The binder covers a mostly helical surface on a CARD domain-containing protein from Cyprinidae, the carp family. Part of this surface is a patch of aromatic and other nonpolar side chains, and part mixes threonines and charged residues with leucines. The target sequence given here may be just one domain of the protein.

Target sequence: FNLYPGHEFFIKYVVHPGAEFVEKHRTELIRRVSLVEPIADDMKPLIGDEKYQTILNSETPQDKMRKLLNFLTTTKLKDKLYQSLLKNERFLAEELEYSE

Starting binder, a minibinder of 69 residues: QSEQEIVLEILIKEDEEEIEIVRKLMELLKDKNDPKSKAEYKKADKQLIKVQQELKKVKKELKEAKKQQ

Computed backbone of the complex, before any changes:
Amino acid sequence: FNLYPGHEFFIKYVVHPGAEFVEKHRTELIRRVSLVEPIADDMKPLIGDEKYQTILNSETPQDKMRKLLNFLTTTKLKDKLYQSLLKNERFLAEELEYSE
Amino acid sequence: QSEQEIVLEILIKEDEEEIEIVRKLMELLKDKNDPKSKAEYKKADKQLIKVQQELKKVKKELKEAKKQQ
């Protein structure tokens, strides 16, 4: 693992570890996130009120998370979701990271 | 200007910034011959193509959002 000037930017802008985590663990996030509302609150400024209300109006946590994930159409939106997961679902995120 | 337009403009700015940074990273890597630097260059090239595609998509969405006003 060679480090060079700008390697931290390579990780942030090329690897996108947060987005990779979200893509890799989509199914487990849908299954295991039980309280989606705090995560949807963090994402609201990025996805807008219409999509936010669509998420809140879903009847089950699984449907809420599935809709949230479906709205994340870019790598950067997935990075933002990862940060919200670290804030609101830290133990689940750490467990999934270690199960790789 | 709608909330949707504001969000889309932020996403465009972030994609444009990433494109510039990834191009600079590729310049730093292109003259290195070790296998790790070559693999990182290839990963950066793939990411550059991906973010350019995402930028086109977001710009198209912004154009459509402006038509709705």

The structures and binding outcomes described here all come from computational prediction, not from measurement.

At the start, the binder's first helix runs from target Pro45 and Leu46, past Lys76, to the patch around Phe9, Phe10, Tyr13 and Val14. Its second helix shares that patch and reaches target Thr74 and Thr75. Each trial makes one mutation in the running best, which is initially this design.

Problem 1. What happens when binder leucine 25, in the first helix, is changed to tryptophan?

Solution. The design is far less likely to bind, by the model, so leucine stays. Leu25 rests against target Gly6, Phe9 and Phe10, whereas tryptophan meets Tyr4, His7 and Phe10. The binder shifts, making new contacts elsewhere, but its Val22 and Ala44 both leave target Val14. The large indole ring probably cannot fit where leucine does.

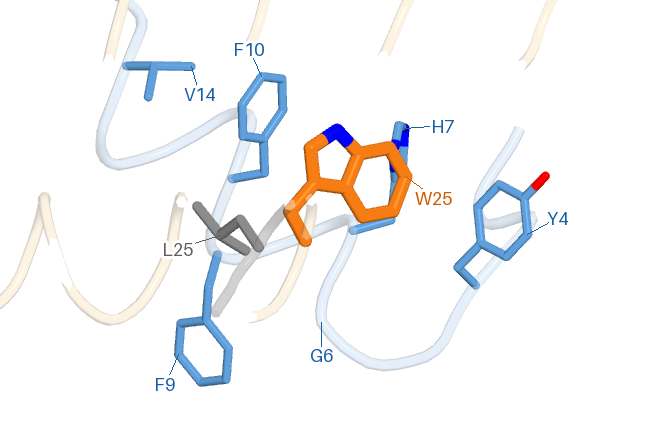
Leucine 25 to tryptophan, with the old side chain in gray, the new one in orange, and target residues including Tyr4, His7, Phe9 and Phe10 in blue. The close-ups each come from a single predicted structure, whose polar contacts are dashed; only those that persist from model to model count as bonds in the text.

Problem 2. How does the binder respond to changing glutamate 54 to glutamine in its second helix?

Solution. The modelled interface improves, and Gln54 joins the running best. Both side chains lie against target Thr74 and hydrogen bond to Thr75, including its backbone. Elsewhere, binder Glu3 gains a hydrogen bond to the backbone of target Asp49 and binder Val7 meets target Ile47, while binder Asp15 loses its salt bridge to target Lys76. A neutral amide may suit the threonines because it keeps the hydrogen bonds without the cost of partly burying a charge.

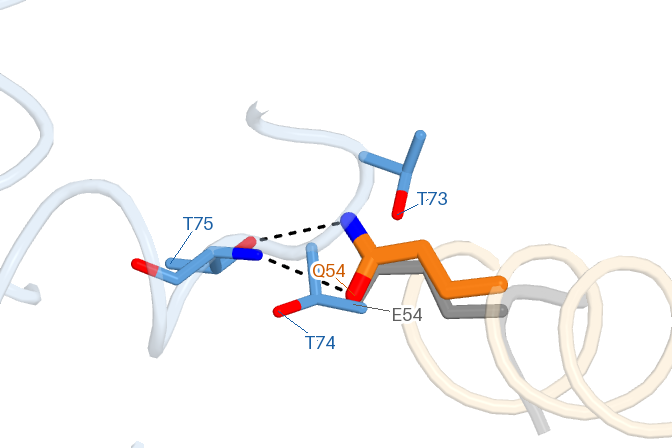
Glutamate 54 to glutamine, beside target Thr73, Thr74 and Thr75.

Problem 3. What does the same exchange do in the binder's first helix, taking glutamate 14 to glutamine?

Solution. It is predicted to be very damaging and is dropped. Glu14 only grazes target Lys76, yet with glutamine the model cannot place the binder reliably. Attraction between opposite charges may matter here even without close contact.

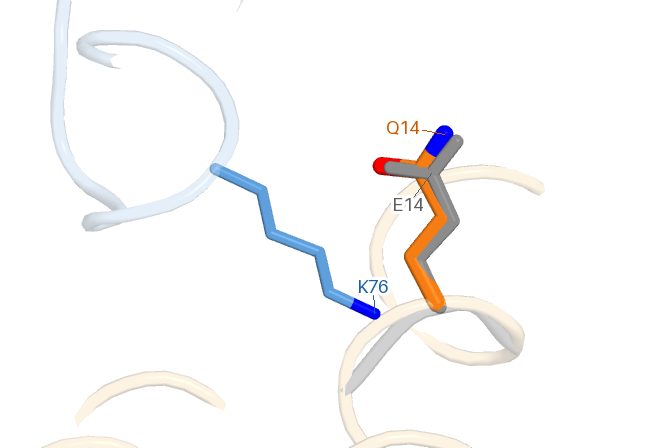
Glutamate 14 to glutamine, with target Lys76.

Problem 4. How does binder leucine 11 to phenylalanine, also in the first helix, fare?

Solution. The modelled interface deteriorates sharply, and leucine is retained. Leu11 makes a nonpolar contact with target Leu77, while the variant has no dependable binding arrangement. Phenylalanine is also hydrophobic, so the likely difficulty is its larger, flat ring.

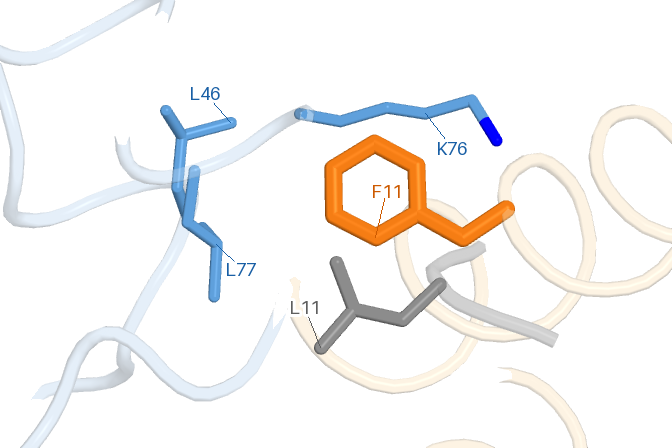
Leucine 11 to phenylalanine, with target Leu46, Lys76 and Leu77.

Problem 5. Near the beginning of the binder's first helix, what follows from changing glutamate 3 to arginine?

Solution. This mutation is expected to hurt badly and is set aside. Glu3 sits against target Gly48 and hydrogen bonds to the backbone of Asp49. With arginine, the binder's position becomes uncertain. A carboxylate can accept a hydrogen bond from a backbone amide and arginine's side chain cannot, which may explain the loss.

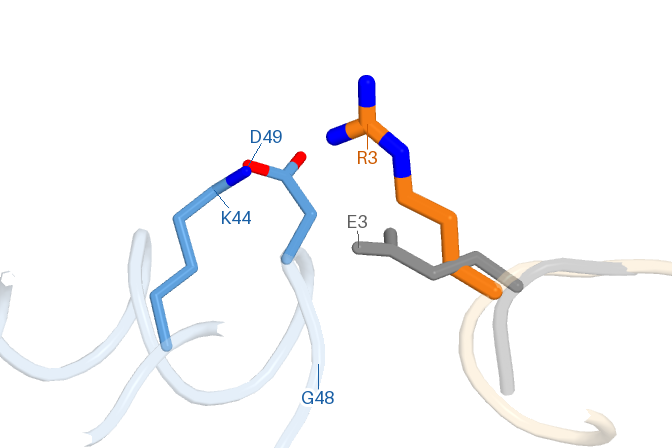
Glutamate 3 to arginine, with target Lys44, Gly48 and Asp49.

Problem 6. What is the effect of binder glutamate 18 to alanine, midway along the first helix?

Solution. By the model, binding becomes much less likely, so the running best stands. Glu18 lies against target Tyr13 and Lys76 and hydrogen bonds to His16. The variant yields no convincing complex, plausibly because a methyl group offers neither the reach nor the polar tip for those contacts.

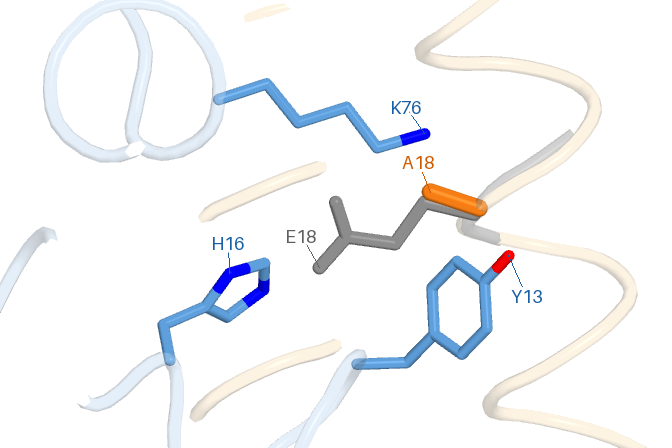
Glutamate 18 to alanine, with target Tyr13, His16 and Lys76.

Problem 7. What if binder alanine 44, in the second helix, is changed to lysine?

Solution. The predicted damage is severe, and alanine remains. Ala44 sits against target Val14, but with lysine the model finds no trustworthy placement. A long, charged side chain probably fits poorly where a methyl group meets a nonpolar surface.

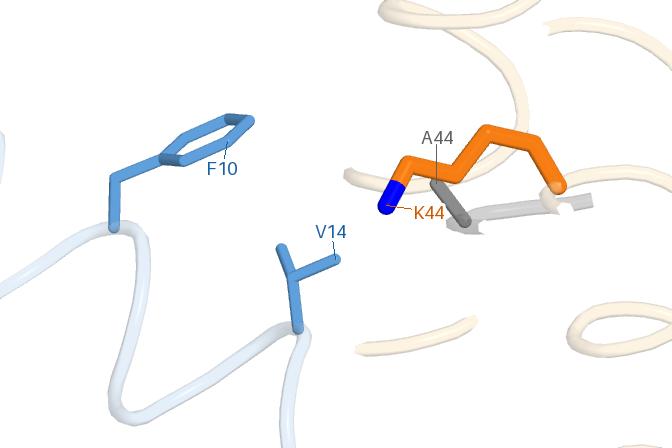
Alanine 44 to lysine, with target Phe10 and Val14.

Problem 8. Back in the binder's first helix, how does glutamate 14 to threonine turn out?

Solution. Threonine is expected to hurt greatly and is not kept. Glutamate's light touch on target Lys76 gives way to an uncertain complex. Threonine is shorter and less suited to helices, but glutamine also fares badly here, so the loss of negative charge is the simplest shared explanation.

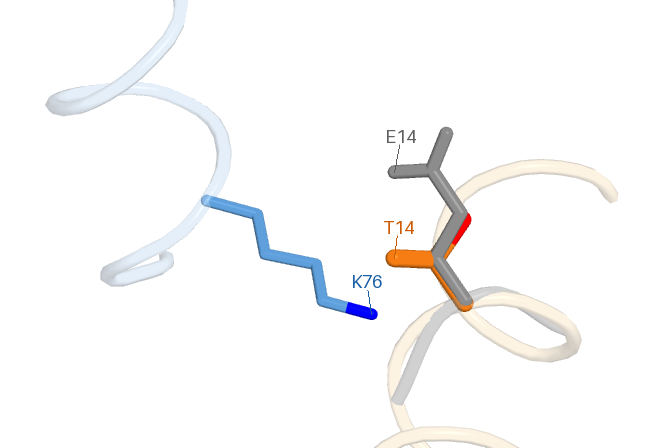
Glutamate 14 to threonine, with target Lys76.

Problem 9. Late in the binder's second helix, what comes of changing glutamate 61 to tyrosine?

Solution. The model makes this variant far less likely to bind, and it is discarded. Glu61 only brushes target Lys51, yet the tyrosine variant cannot be positioned with any assurance. Lost charge attraction or added bulk could be responsible, though so slight a contact does not settle the matter.

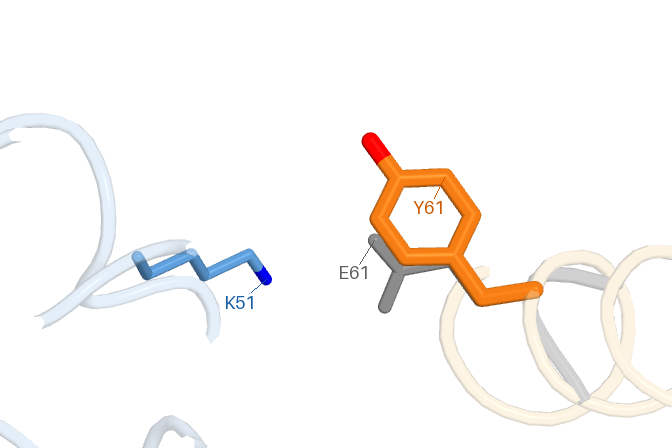
Glutamate 61 to tyrosine, with target Lys51.

Problem 10. How does the design take binder glutamate 40 to alanine, in the second helix?

Solution. The mutation is predicted to be highly damaging, so glutamate stays. Glu40 hydrogen bonds to target Tyr4 and leans on Phe10. Alanine leaves the binding arrangement in doubt, presumably because it removes both the hydrogen-bonding group and much of the side chain that meets the aromatic ring.

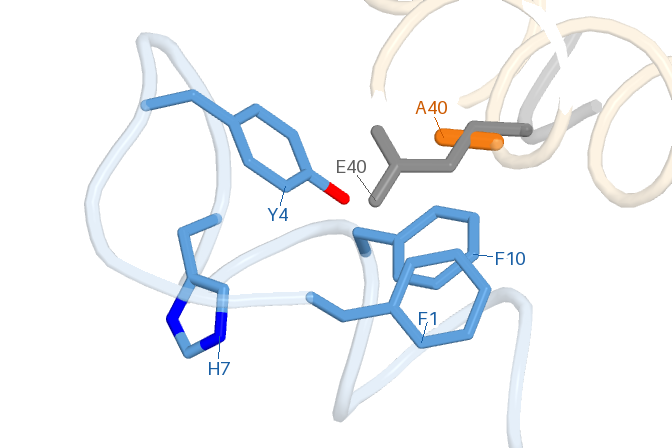
Glutamate 40 to alanine, with target Phe1, Tyr4, His7 and Phe10.

Problem 11. What results from binder lysine 57 to isoleucine, further along the second helix?

Solution. The design is more likely to bind, by the model, and becomes the running best, carrying Ile57 alongside Gln54. Neither lysine nor isoleucine touches the target consistently, and binder Glu18 loses its contact with target Lys76, so the contacts do not explain the gain. An effect on the binder's own helices is possible.

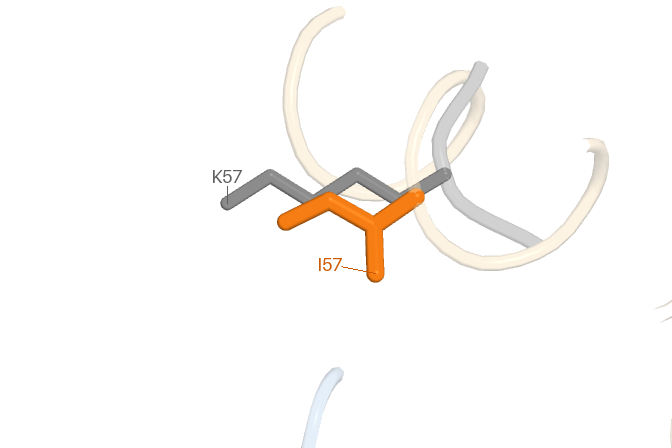
Lysine 57 to isoleucine, with no target residue near enough to be drawn.

Problem 12. What does reversing a charge in the binder's first helix, glutamate 18 to lysine, do?

Solution. The modelled interface deteriorates greatly, and the mutation is rejected. In the running best, Glu18 hydrogen bonds to target His16, whereas lysine gives no reliable complex. Taken with the alanine trial, this suggests a need for a hydrogen-bond acceptor or negative charge here. Nearby target Lys76 might also repel lysine.

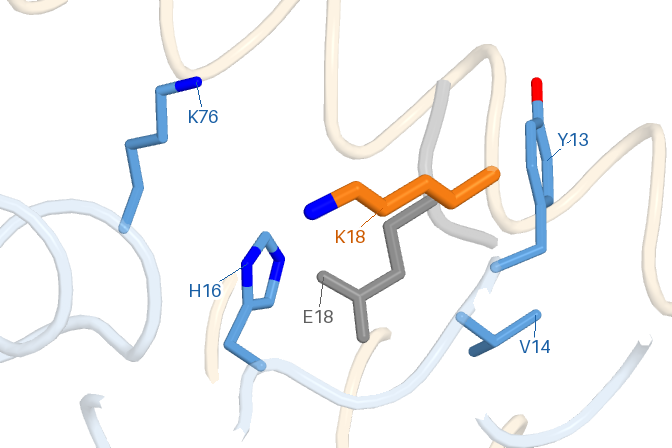
Glutamate 18 to lysine, with target Tyr13, Val14, His16 and Lys76.

Problem 13. And what of the opposite reversal in that helix, binder lysine 24 to glutamate?

Solution. It is expected to hurt, so lysine is retained. Neither side chain has a lasting contact with the target, and binder Glu18 even regains its contact with target Lys76. The contacts leave this decline unexplained.

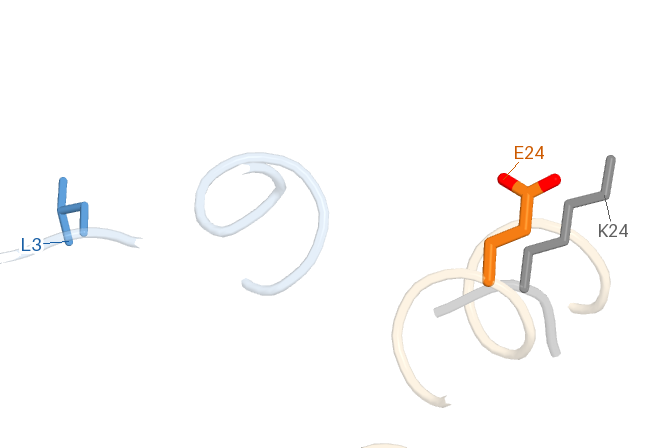
Lysine 24 to glutamate, with target Leu3.

Problem 14. In the binder's second helix, how does valine 58 to aspartate fare?

Solution. Aspartate is predicted to be strongly damaging and is not carried forward. Val58 skims target Thr73 and Thr74, while aspartate skims only Thr74. Binder Val7 moves from target Ile47 to Leu46, binder Gln47 leaves target His16, and binder Glu61 loses the salt bridge it makes with target Lys51 in the running best. A new salt bridge from binder Glu18 to target Lys76 and a hydrogen bond from binder Lys50 to target Thr75 do not compensate. A charge in place of a nonpolar group may disturb how the helices sit.

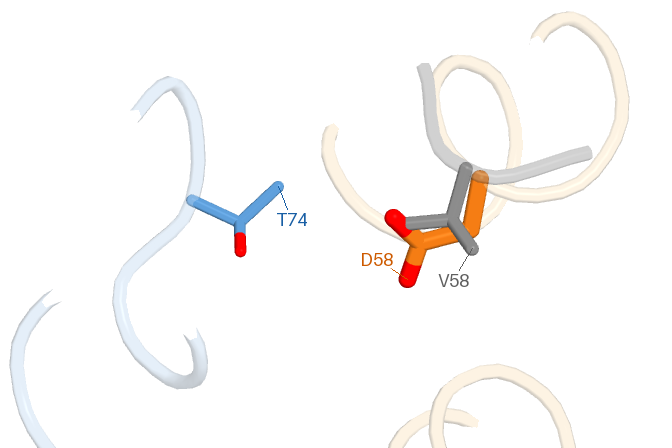
Valine 58 to aspartate, with target Thr74.

Problem 15. What happens when binder lysine 50, in the second helix, is changed to arginine?

Solution. This is expected to help, and Arg50 enters the running best. Like lysine, arginine forms a salt bridge with target Glu23. The gain comes even though arginine approaches the positive charge of target Lys78 and binder Gln47 loses contact with target His16. Its broad guanidinium group may pair with the carboxylate in a better geometry.

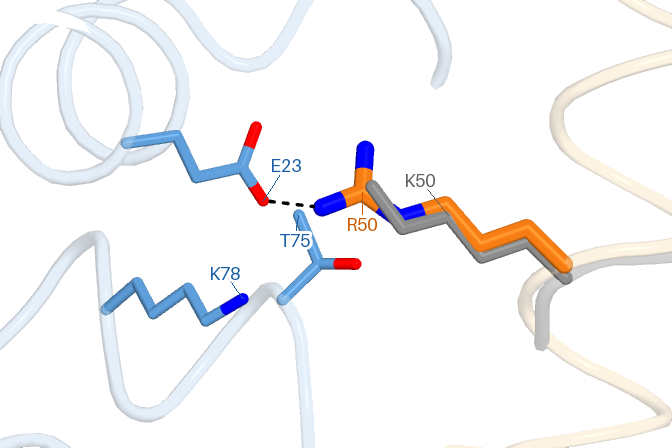
Lysine 50 to arginine, with target Glu23, Thr75 and Lys78.

Problem 16. Early in the binder's first helix, what is the effect of glutamine 4 to histidine?

Solution. The modelled interface deteriorates, and glutamine stays. Gln4 makes only glancing contact with target Glu50 and Lys51, while histidine hydrogen bonds to the backbone of target Pro45 and rests on Ile47 and Gly48. However, binder Glu3 trades its hydrogen bond to target Asp49 for contact with Pro45, binder Val7 slides from target Ile47 to Pro45 and Leu46, and binder Leu11 leaves target Leu77. The new contacts seem to be worth less than those they displace.

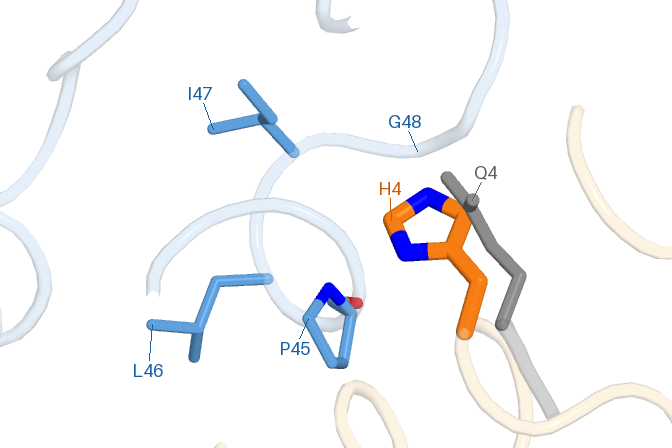
Glutamine 4 to histidine, with target Pro45, Leu46, Ile47 and Gly48.

The best design overall combines glutamate 54 to glutamine, lysine 57 to isoleucine and lysine 50 to arginine. By the model, it is far more likely to bind than the starting design, and its interface is predicted with confidence.

Final binder: QSEQEIVLEILIKEDEEEIEIVRKLMELLKDKNDPKSKAEYKKADKQLIRVQQQLKIVKKELKEAKKQQ

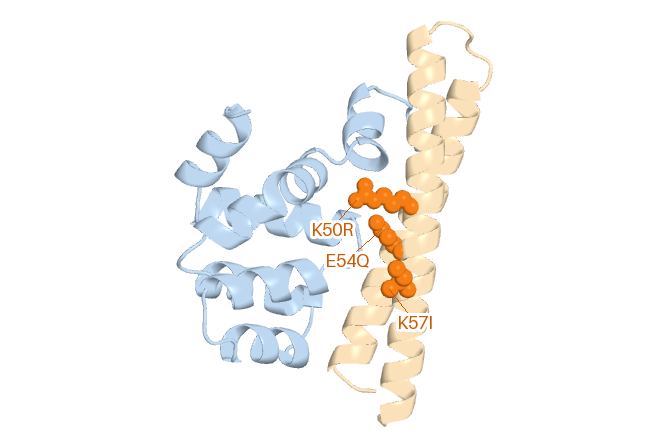
The whole final complex, with the target in pale blue, the binder in pale orange, and the side chains that differ from the start as orange spheres.

Against this target, the predictions favor nonpolar side chains of modest size on the hydrophobic surfaces. Binder Ile21, Val22, Leu25 and Ala44 cover target Phe9, Tyr13 and Val14, with binder Lys43 and Gln47 also lying on that patch. Binder Val7 and Leu11 meet target Ile47 and Leu77, respectively.

For the polar contacts, the predictions favor binder glutamates at position 3 for the backbone of target Asp49, at 14 for Lys76, at 18 for His16, at 40 beside Phe10 and at 61 for Lys51. They prefer neutral glutamine at binder position 54, facing target Thr74 and Thr75, and arginine at 50, facing target Glu23. With little or no direct contact, isoleucine is favored at binder position 57, valine at 58 and lysine at 24.

In the binder, the predictions argue against bulky aromatic rings at 11 and 25, a long charged side chain at 44, and removing the favored glutamates. They also caution against new contacts, such as those of histidine at 4, that come at the expense of existing ones nearby.